# Fitting a minibinder to the β-sheet of a Runella lipocalin-like protein

The site on this lipocalin-like domain-containing protein from Runella poses a mixed chemical problem. Aromatic and aliphatic side chains project from β-strands, with polar groups, accessible backbone and charged loops around them. A binder has to cover the greasy surface while leaving those polar groups a partner or access to water.

Target sequence: MKSSSSIRNALFFVAFTLLFFSCQKEVEPSLADQVAGEYTGTYYTVGTTRISLPATNAAGVVATSKISVTKVGDESANFKVTFTLTDKAGKAADSFQTYDGLILKKTTTGEIEGYQGSTKLVTFINGELGVIAPDPTPSKTVVFYGKKN

Starting minibinder, 93 residues: MKKFTLAAPKEEYDKAADALSKAVEIAEAAGVKVKKAKLEELGDKVKITLVLEPPEGFKKSPALENLYQILKFHLLQFDGGAEEFIEEEVEEQ

Predicted starting complex, target first:
Amino acid sequence: MKSSSSIRNALFFVAFTLLFFSCQKEVEPSLADQVAGEYTGTYYTVGTTRISLPATNAAGVVATSKISVTKVGDESANFKVTFTLTDKAGKAADSFQTYDGLILKKTTTGEIEGYQGSTKLVTFINGELGVIAPDPTPSKTVVFYGKKN
Amino acid sequence: MKKFTLAAPKEEYDKAADALSKAVEIAEAAGVKVKKAKLEELGDKVKITLVLEPPEGFKKSPALENLYQILKFHLLQFDGGAEEFIEEEVEEQ
């Protein structure tokens, strides 16, 4: 029985594991790293009306959405909303909403927002992404929401 | 401007009226001007016509395609609702 050798090997394993734990120190990801990825659409709003996704209408058409966020730089990203109608025969029709090179900013409360010039087009609050179709009348805007896959 | 037309059997008149009414509600809530909303009984069919004009700024919006798909989703409420469905771009007079 190699008890002292086994104890030393176990001690090295524990120490090595602790070093890996320490080397996994939290690195602050860039704003783009925090939002980048693929999202499943969970609902959209039309003004104050909320429509959950997936949704099925009376004709058996299924509406779904997904949102793709691609990093451009540490504080910039592309956003693409795909909205899909699938009929009951399984035939799908896609439409798209695309914003390129939005500038990401962090609010004082820790939320991330995406801008084109002075226009806010994206929100990211508690892991929920919102992509805004701007309208001069705020009560009439359309927003697609999603959560990261 | 965007024009939607579709037809349904006349037995579906009440559904067609409800679908048109709902599509108009959604369009107005999204800030899209309803230029025409018409329901006609033509022989053994009912025909829906919906003509939409988005606000000037929204006209070039990258979100306009998805808005029209939302309106289509709410308009197509029939078995066979895709039959005779026509979607076309029309010019303002």
């Amino acid at each position: 029985m190699k008890s002292s050798s086994s104890i030393r090997n176990a001690l090295f394993f524990v120490a090595f594991t602790l070093l890996f734990f320490s080397c996994q120190k939290e690195v602050e990801p860039s704003l783009a790293d925090q939002v980048a990825g693929e999202y499943t659409g969970t609902y959209y709003t039309v003004g104050t009306t909320r429509i959950s996704l997936p949704a099925t209408n009376a004709a058996g058409v299924v509406a779904t959405s997904k949102i793709s966020v691609t990093k451009v730089g540490d504080e910039s990203a592309n956003f693409k909303v795909t909205f899909t109608l699938t009929d009951k025969a399984g035939k799908a029709a896609d439409s798209f909403q695309t914003y390129d090179g939005l500038i990401l900013k962090k609010t004082t409360t820790g939320e991330i927002e995406g801008y084109q010039g002075s226009t806010k087009l994206v929100t990211f609050i508690n892991g929920e992404l919102g992509v805004i179709a701007p309208d001069p009348t705020p009560s009439k805007t359309v927003v697609f929401y999603g959560k990261k896959n | 401007m965007k024009k939607f037309t579709l037809a349904a059997p006349k037995e579906e008149y009440d559904k067609a009226a409800d679908a048109l009414s709902k599509a108009v509600e959604i369009a107005e809530a999204a800030g899209v001007k309803v230029k025409k909303a018409k329901l006609e009984e033509l022989g053994d069919k009912v025909k829906i016509t919906l003509v939409l004009e988005p606000p000037e700024g929204f006209k070039k919006s990258p979100a306009l395609e998805n808005l029209y798909q939302i309106l289509k989703f709410h308009l197509l409420q029939f078995d066979g609702g895709a039959e005779e469905f026509i979607e076309e771009e029309v010019e303002e007079q």

All structures and outcomes here came from computation, and none was measured.

In the starting model, which served as the first baseline, the binder laid helix 2 across the strands. Its N66, Q69 and I70 met a surface that included target Y44, F83, S95 and F144, while helix 1 rested against target V46.

## 1. F58L, A63S, E65D and A82V

Together, F58L, A63S, E65D and A82V left predicted affinity about the same. Binder loop residue 58 traded target A133 for P134, and S63 added P134 to the alanine's contacts. D65 lost the glutamate's hydrogen bond to the backbone of target F96, while residue 82 stayed off the interface. Small gains and losses may have cancelled, and the baseline stood.

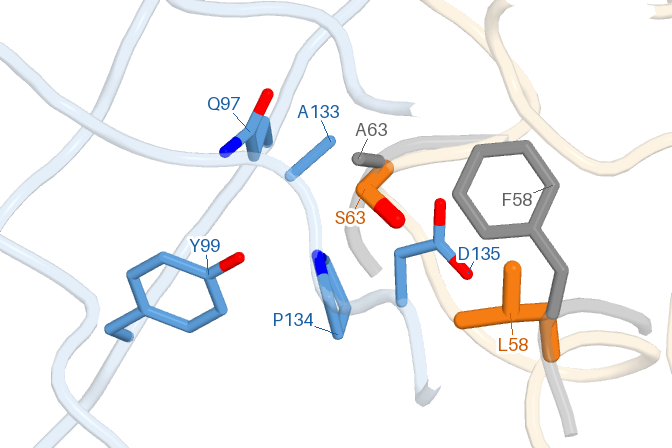
Binder A63S and F58L near target Q97, A133 and P134, with old side chains gray, new ones orange and target residues blue. Each close-up shows one of several predicted models, with close polar atoms joined by dashes; the text counts only contacts that most of the models share.

## 2. E28K, L67P, F73Y and L76K

The candidate carrying E28K, L67P, F73Y and L76K was a far poorer predicted binder and was dropped. It could not be placed reliably on the target, so its contacts are unknown. Proline at 67 is a plausible culprit, since it would interrupt backbone hydrogen bonding within helix 2, but it was not tested alone.

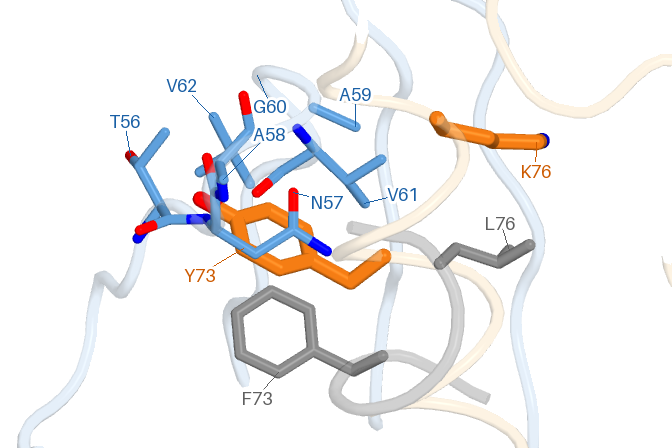
Binder F73Y and L76K, superimposed on the earlier design's pose, beside target T56, N57 and V61.

## 3. E65P

With E65P alone, predicted affinity was higher. The glutamate had lain against target S95 and hydrogen-bonded to the F96 backbone, whereas proline only grazed them. Elsewhere, binder F58 gained contact with target D135, and binder L67 with target V142. Proline is often accommodated near the start of a helix, and here it may have settled helix 2 and the preceding loop. This candidate became the baseline.

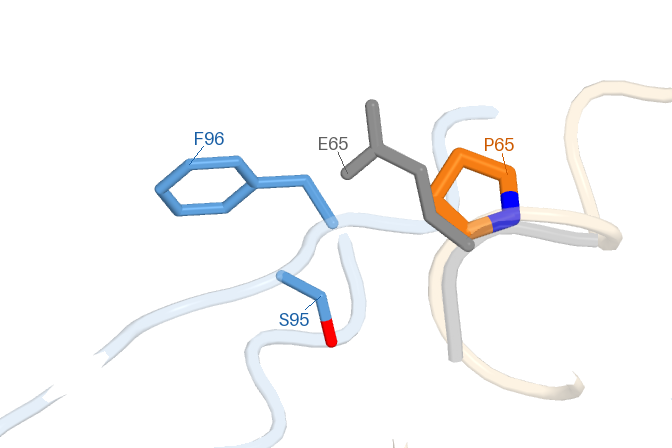
Binder E65P beside target S95 and F96.

## 4. I70F

The I70F candidate was predicted to bind more weakly. On helix 2, isoleucine had nestled among target Y44, F83 and F144; phenylalanine reached V46 but lost F144. The ring probably fitted this aromatic cluster less well than the compact branched chain, and I70 stayed.

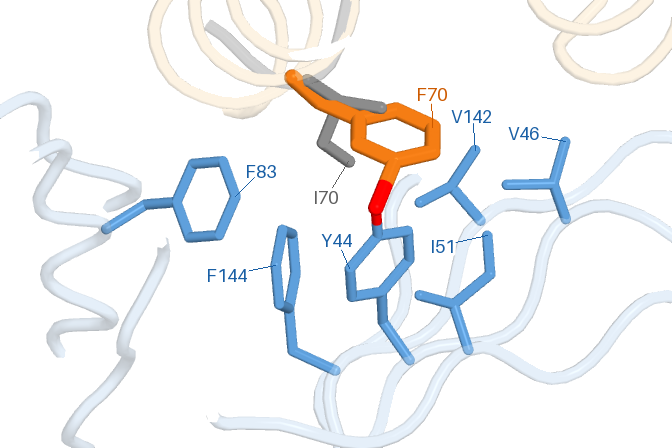
Binder I70F among target Y44, V46, F83 and F144.

## 5. E56V, Q69H, Q77G and F78L

Combining E56V, Q69H, Q77G and F78L lowered predicted affinity. Binder H69 preserved the glutamine's contacts, but G77 gave up the hydrogen bond to the backbone of target A58. Binder H74, L76 and D79 also lost their polar links to target Y44, N57 and K88, respectively. Glycine may have loosened the loop after helix 2, although its share cannot be separated. None of these mutations was kept.

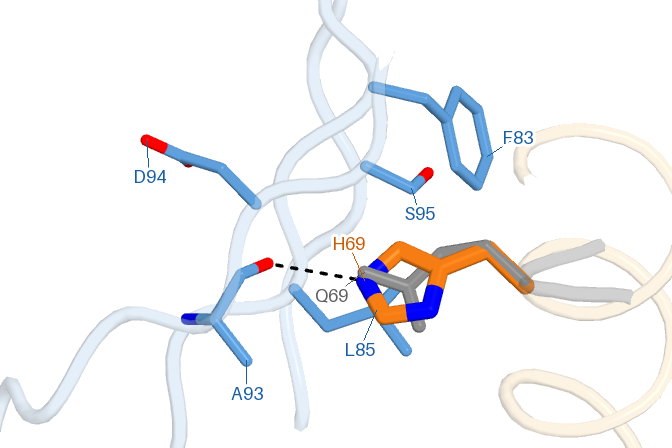
Binder Q69H with target F83, L85, A93, D94 and S95.

## 6. F73W

F73W made little difference to predicted affinity. Tryptophan occupied the same niche, lined by target A55, T56, N57, V61, A63 and L85, and added a hydrogen bond to the V61 backbone. Binder H74 meanwhile lost its bond to target Y44, possibly offsetting the gain. The baseline was unchanged.

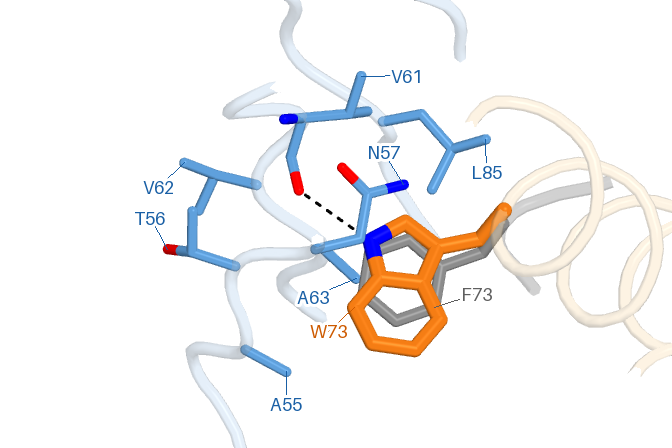
Binder F73W among target A55, N57, V61 and L85.

## 7. Q69E

Q69E gave a poorer predicted binder and was not retained. Glutamate still touched target F83 and S95 but lost L85 and the hydrogen bond to the A93 backbone. Binder F58 also came away from target P134, D135 and P136. A negative charge may be uncomfortable beside hydrophobic side chains and the nearby target D94.

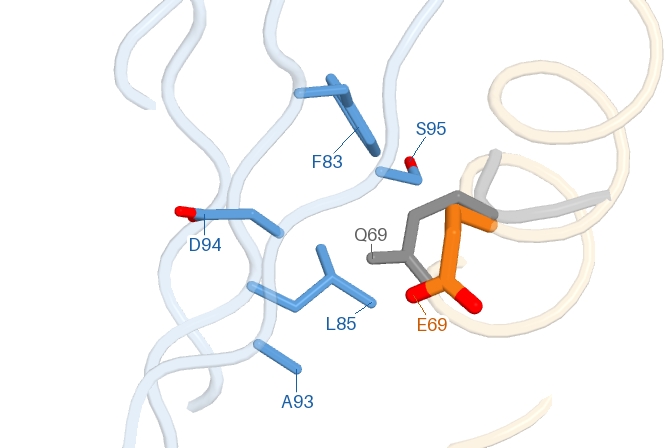
Binder Q69E near target F83, L85, A93 and D94.

## 8. I26T, F58Y, A63L and F78G

After I26T, F58Y, A63L and F78G, predicted affinity was much lower, and the set was discarded. Binder T26 still met target V46, but Y58 lost target P134 and P136, and L63 lost target Q97. Binder L67 and H74 shed contacts too. A bulky leucine at 63 could have displaced helix 2, though the accompanying mutations leave that uncertain.

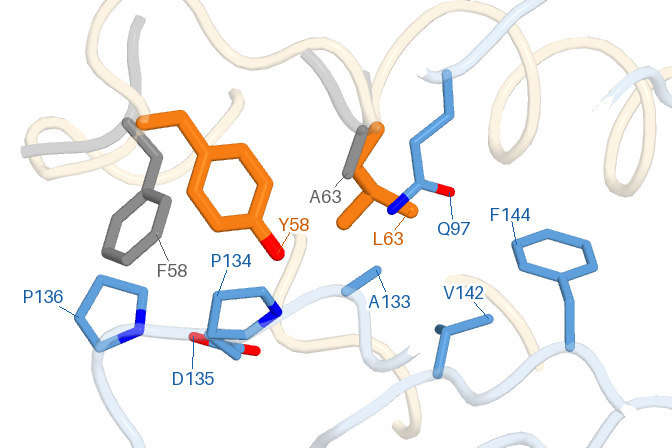
Binder A63L and F58Y near target Q97, A133, P134, D135 and P136.

## 9. Q69K

The Q69K candidate was predicted to bind about as tightly as the baseline, which stayed in place. Lysine lost the hydrogen bond to target A93 but kept F83, L85 and S95 and reached D94. Its long aliphatic stem and positive tip may have compensated. Set beside Q69E, this suggests that charge and side-chain fit mattered more than that particular bond.

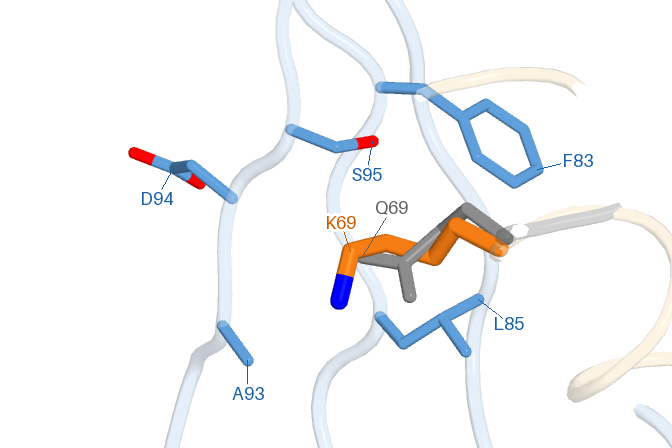
Binder Q69K alongside target F83, L85, D94 and S95.

## 10. G31D, Q69V, I70V and K72D

G31D, Q69V, I70V and K72D produced a much poorer predicted binder, which was set aside. No trustworthy bound arrangement emerged to explain the result. In the baseline, binder Q69, I70 and K72 together covered target Y44, F83, L85 and F144, so shortening all three may have stripped away central packing.

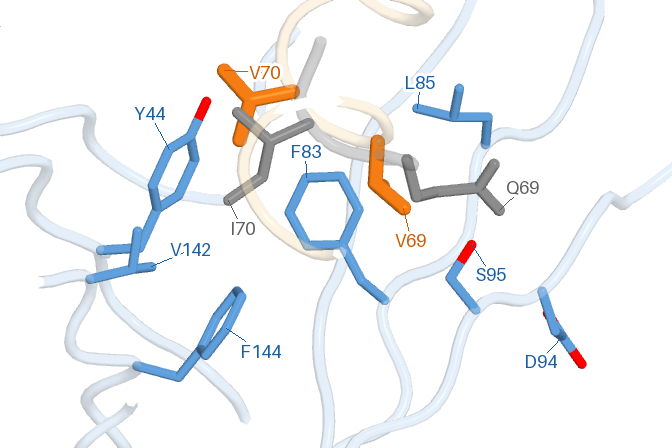
Binder Q69V and I70V with target Y44, F83, L85 and F144.

## 11. E28D, A29Q, F73W and Q77N

The candidate with E28D, A29Q, F73W and Q77N was predicted to bind more tightly. On helix 1, residues 28 and 29 had only brushed the target. Now D28 formed a salt bridge and a backbone hydrogen bond with target K140, while Q29 leaned on target V46 and hydrogen-bonded to T49. Binder W73 again bonded to the backbone of target V61, and N77 preserved the glutamine's contacts, although binder H74, L76 and D79 lost their polar links.

Since F73W alone had been neutral, the helix 1 contacts are an attractive explanation, but they were never isolated. All four mutations joined E65P in the baseline.

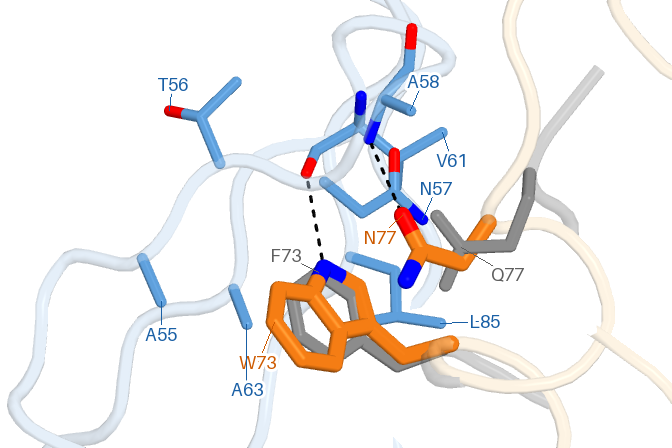
Binder F73W and Q77N near target N57, A58, V61 and L85.

## 12. A63S

Predicted affinity was essentially unchanged by A63S. Like alanine, serine sat against target Q97 and A133. There was apparently room for a hydroxyl but little to gain from it, and the binder kept its alanine.

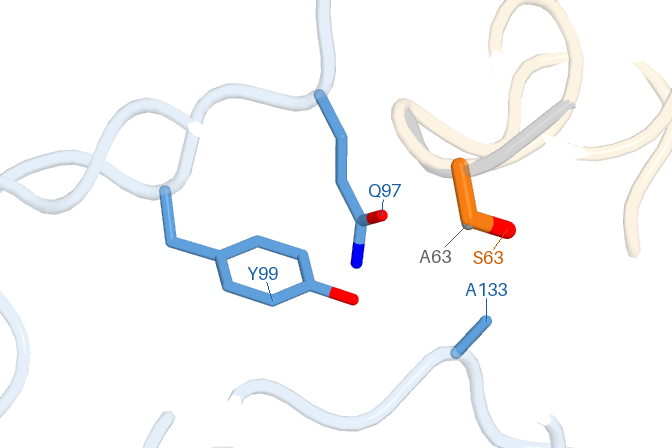
Binder A63S beside target Q97, Y99 and A133.

## 13. I26L, Q29W, E56L and D79F

With I26L, Q29W, E56L and D79F, the binder was predicted to bind more weakly. L26 lost hold of target V46, and W29 merely skimmed V46 and T49, without the glutamine's hydrogen bond. Neither L56 nor F79 found a lasting partner. Helix 1 probably lost more than was recovered by new hydrogen bonds from binder W73 and H74 to target A55 and Y44. The baseline stood.

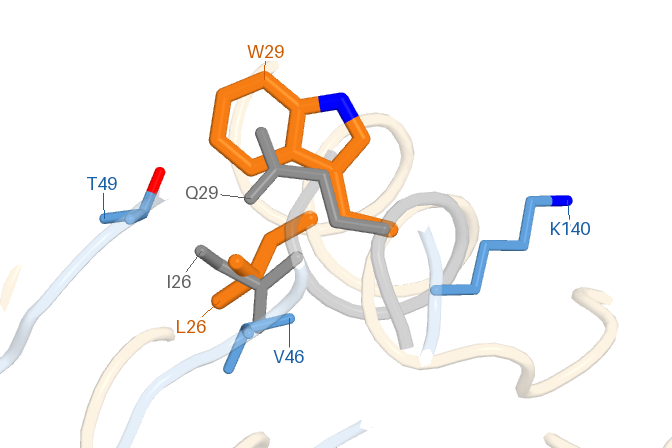
Binder Q29W and I26L near target V46, T49 and K140.

## 14. F78V

F78V yielded a comparable predicted binder and was not carried forward. Either side chain made only glancing contact around target A59. Binder N77 gained contact with target A58, while binder N66 lost target F83. The ring at this peripheral loop position seemed dispensable.

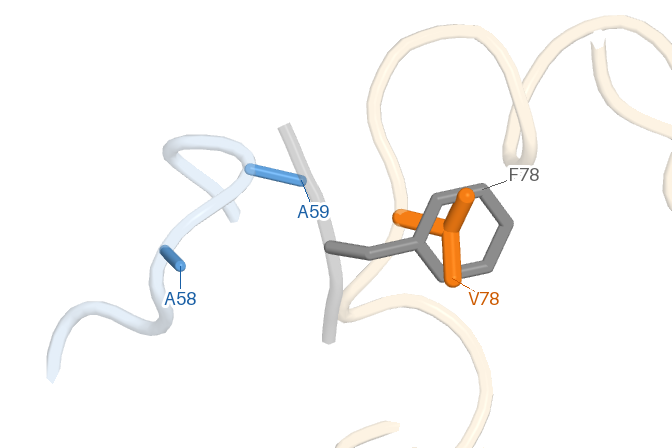
Binder F78V next to target A58 and A59.

## 15. Q69F, K72I, N77Q and D79E

Q69F, K72I, N77Q and D79E together resulted in lower predicted affinity and were not adopted. F69 spread along the strands but could not reproduce the glutamine's hydrogen bonds to target A93 and S95. Binder Q77 lacked the bond to target A58, while I72 and E79 kept their predecessors' contacts. The polar losses may explain the decline, even though binder L76 regained its bond to target N57.

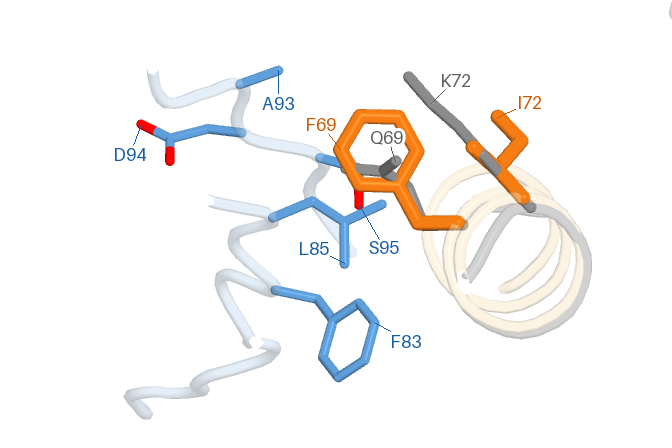
Binder Q69F and K72I with target F83, L85, A93 and S95.

## The final design

The best design was candidate 11, carrying E28D, A29Q, E65P, F73W and Q77N. It was predicted to bind far more tightly than the starting design, and its interface was modelled with confidence.

Final sequence: MKKFTLAAPKEEYDKAADALSKAVEIADQAGVKVKKAKLEELGDKVKITLVLEPPEGFKKSPALPNLYQILKWHLLNFDGGAEEFIEEEVEEQ

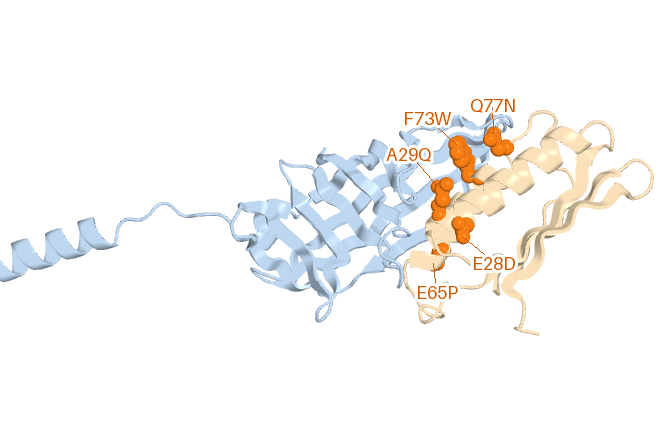
The whole final complex, with the target pale blue, the binder pale orange and side chains that differ from the start as orange spheres.

## What this target wants from a binder

The predictions favored an interface carried by helix 2. Binder position 70 suited isoleucine against target Y44, F83 and F144, and position 73 took either phenylalanine or tryptophan beside target V61 and L85. Position 69 accepted glutamine or lysine, both able to lie along target F83 and L85 while ending in a polar group. Binder N66 hydrogen-bonded to the strands, though it was never varied. Near the start of the helix, the models accepted a small residue at 63 and preferred proline to glutamate at 65.

Around that core, the favored design set I26 against target V46, D28 against target K140 and Q29 against target T49. Its F58 covered the target's P134–P136 loop, and an amide at 77 reached the backbone of target A58. These preferences rest on combined mutations and are less certain.

The predictions argued directly against glutamate at 69 and phenylalanine at 70. More tentatively, they disfavored proline deeper in helix 2, bulk at 29 or 63, glycine in the loop after helix 2, and shortening the central side chains together.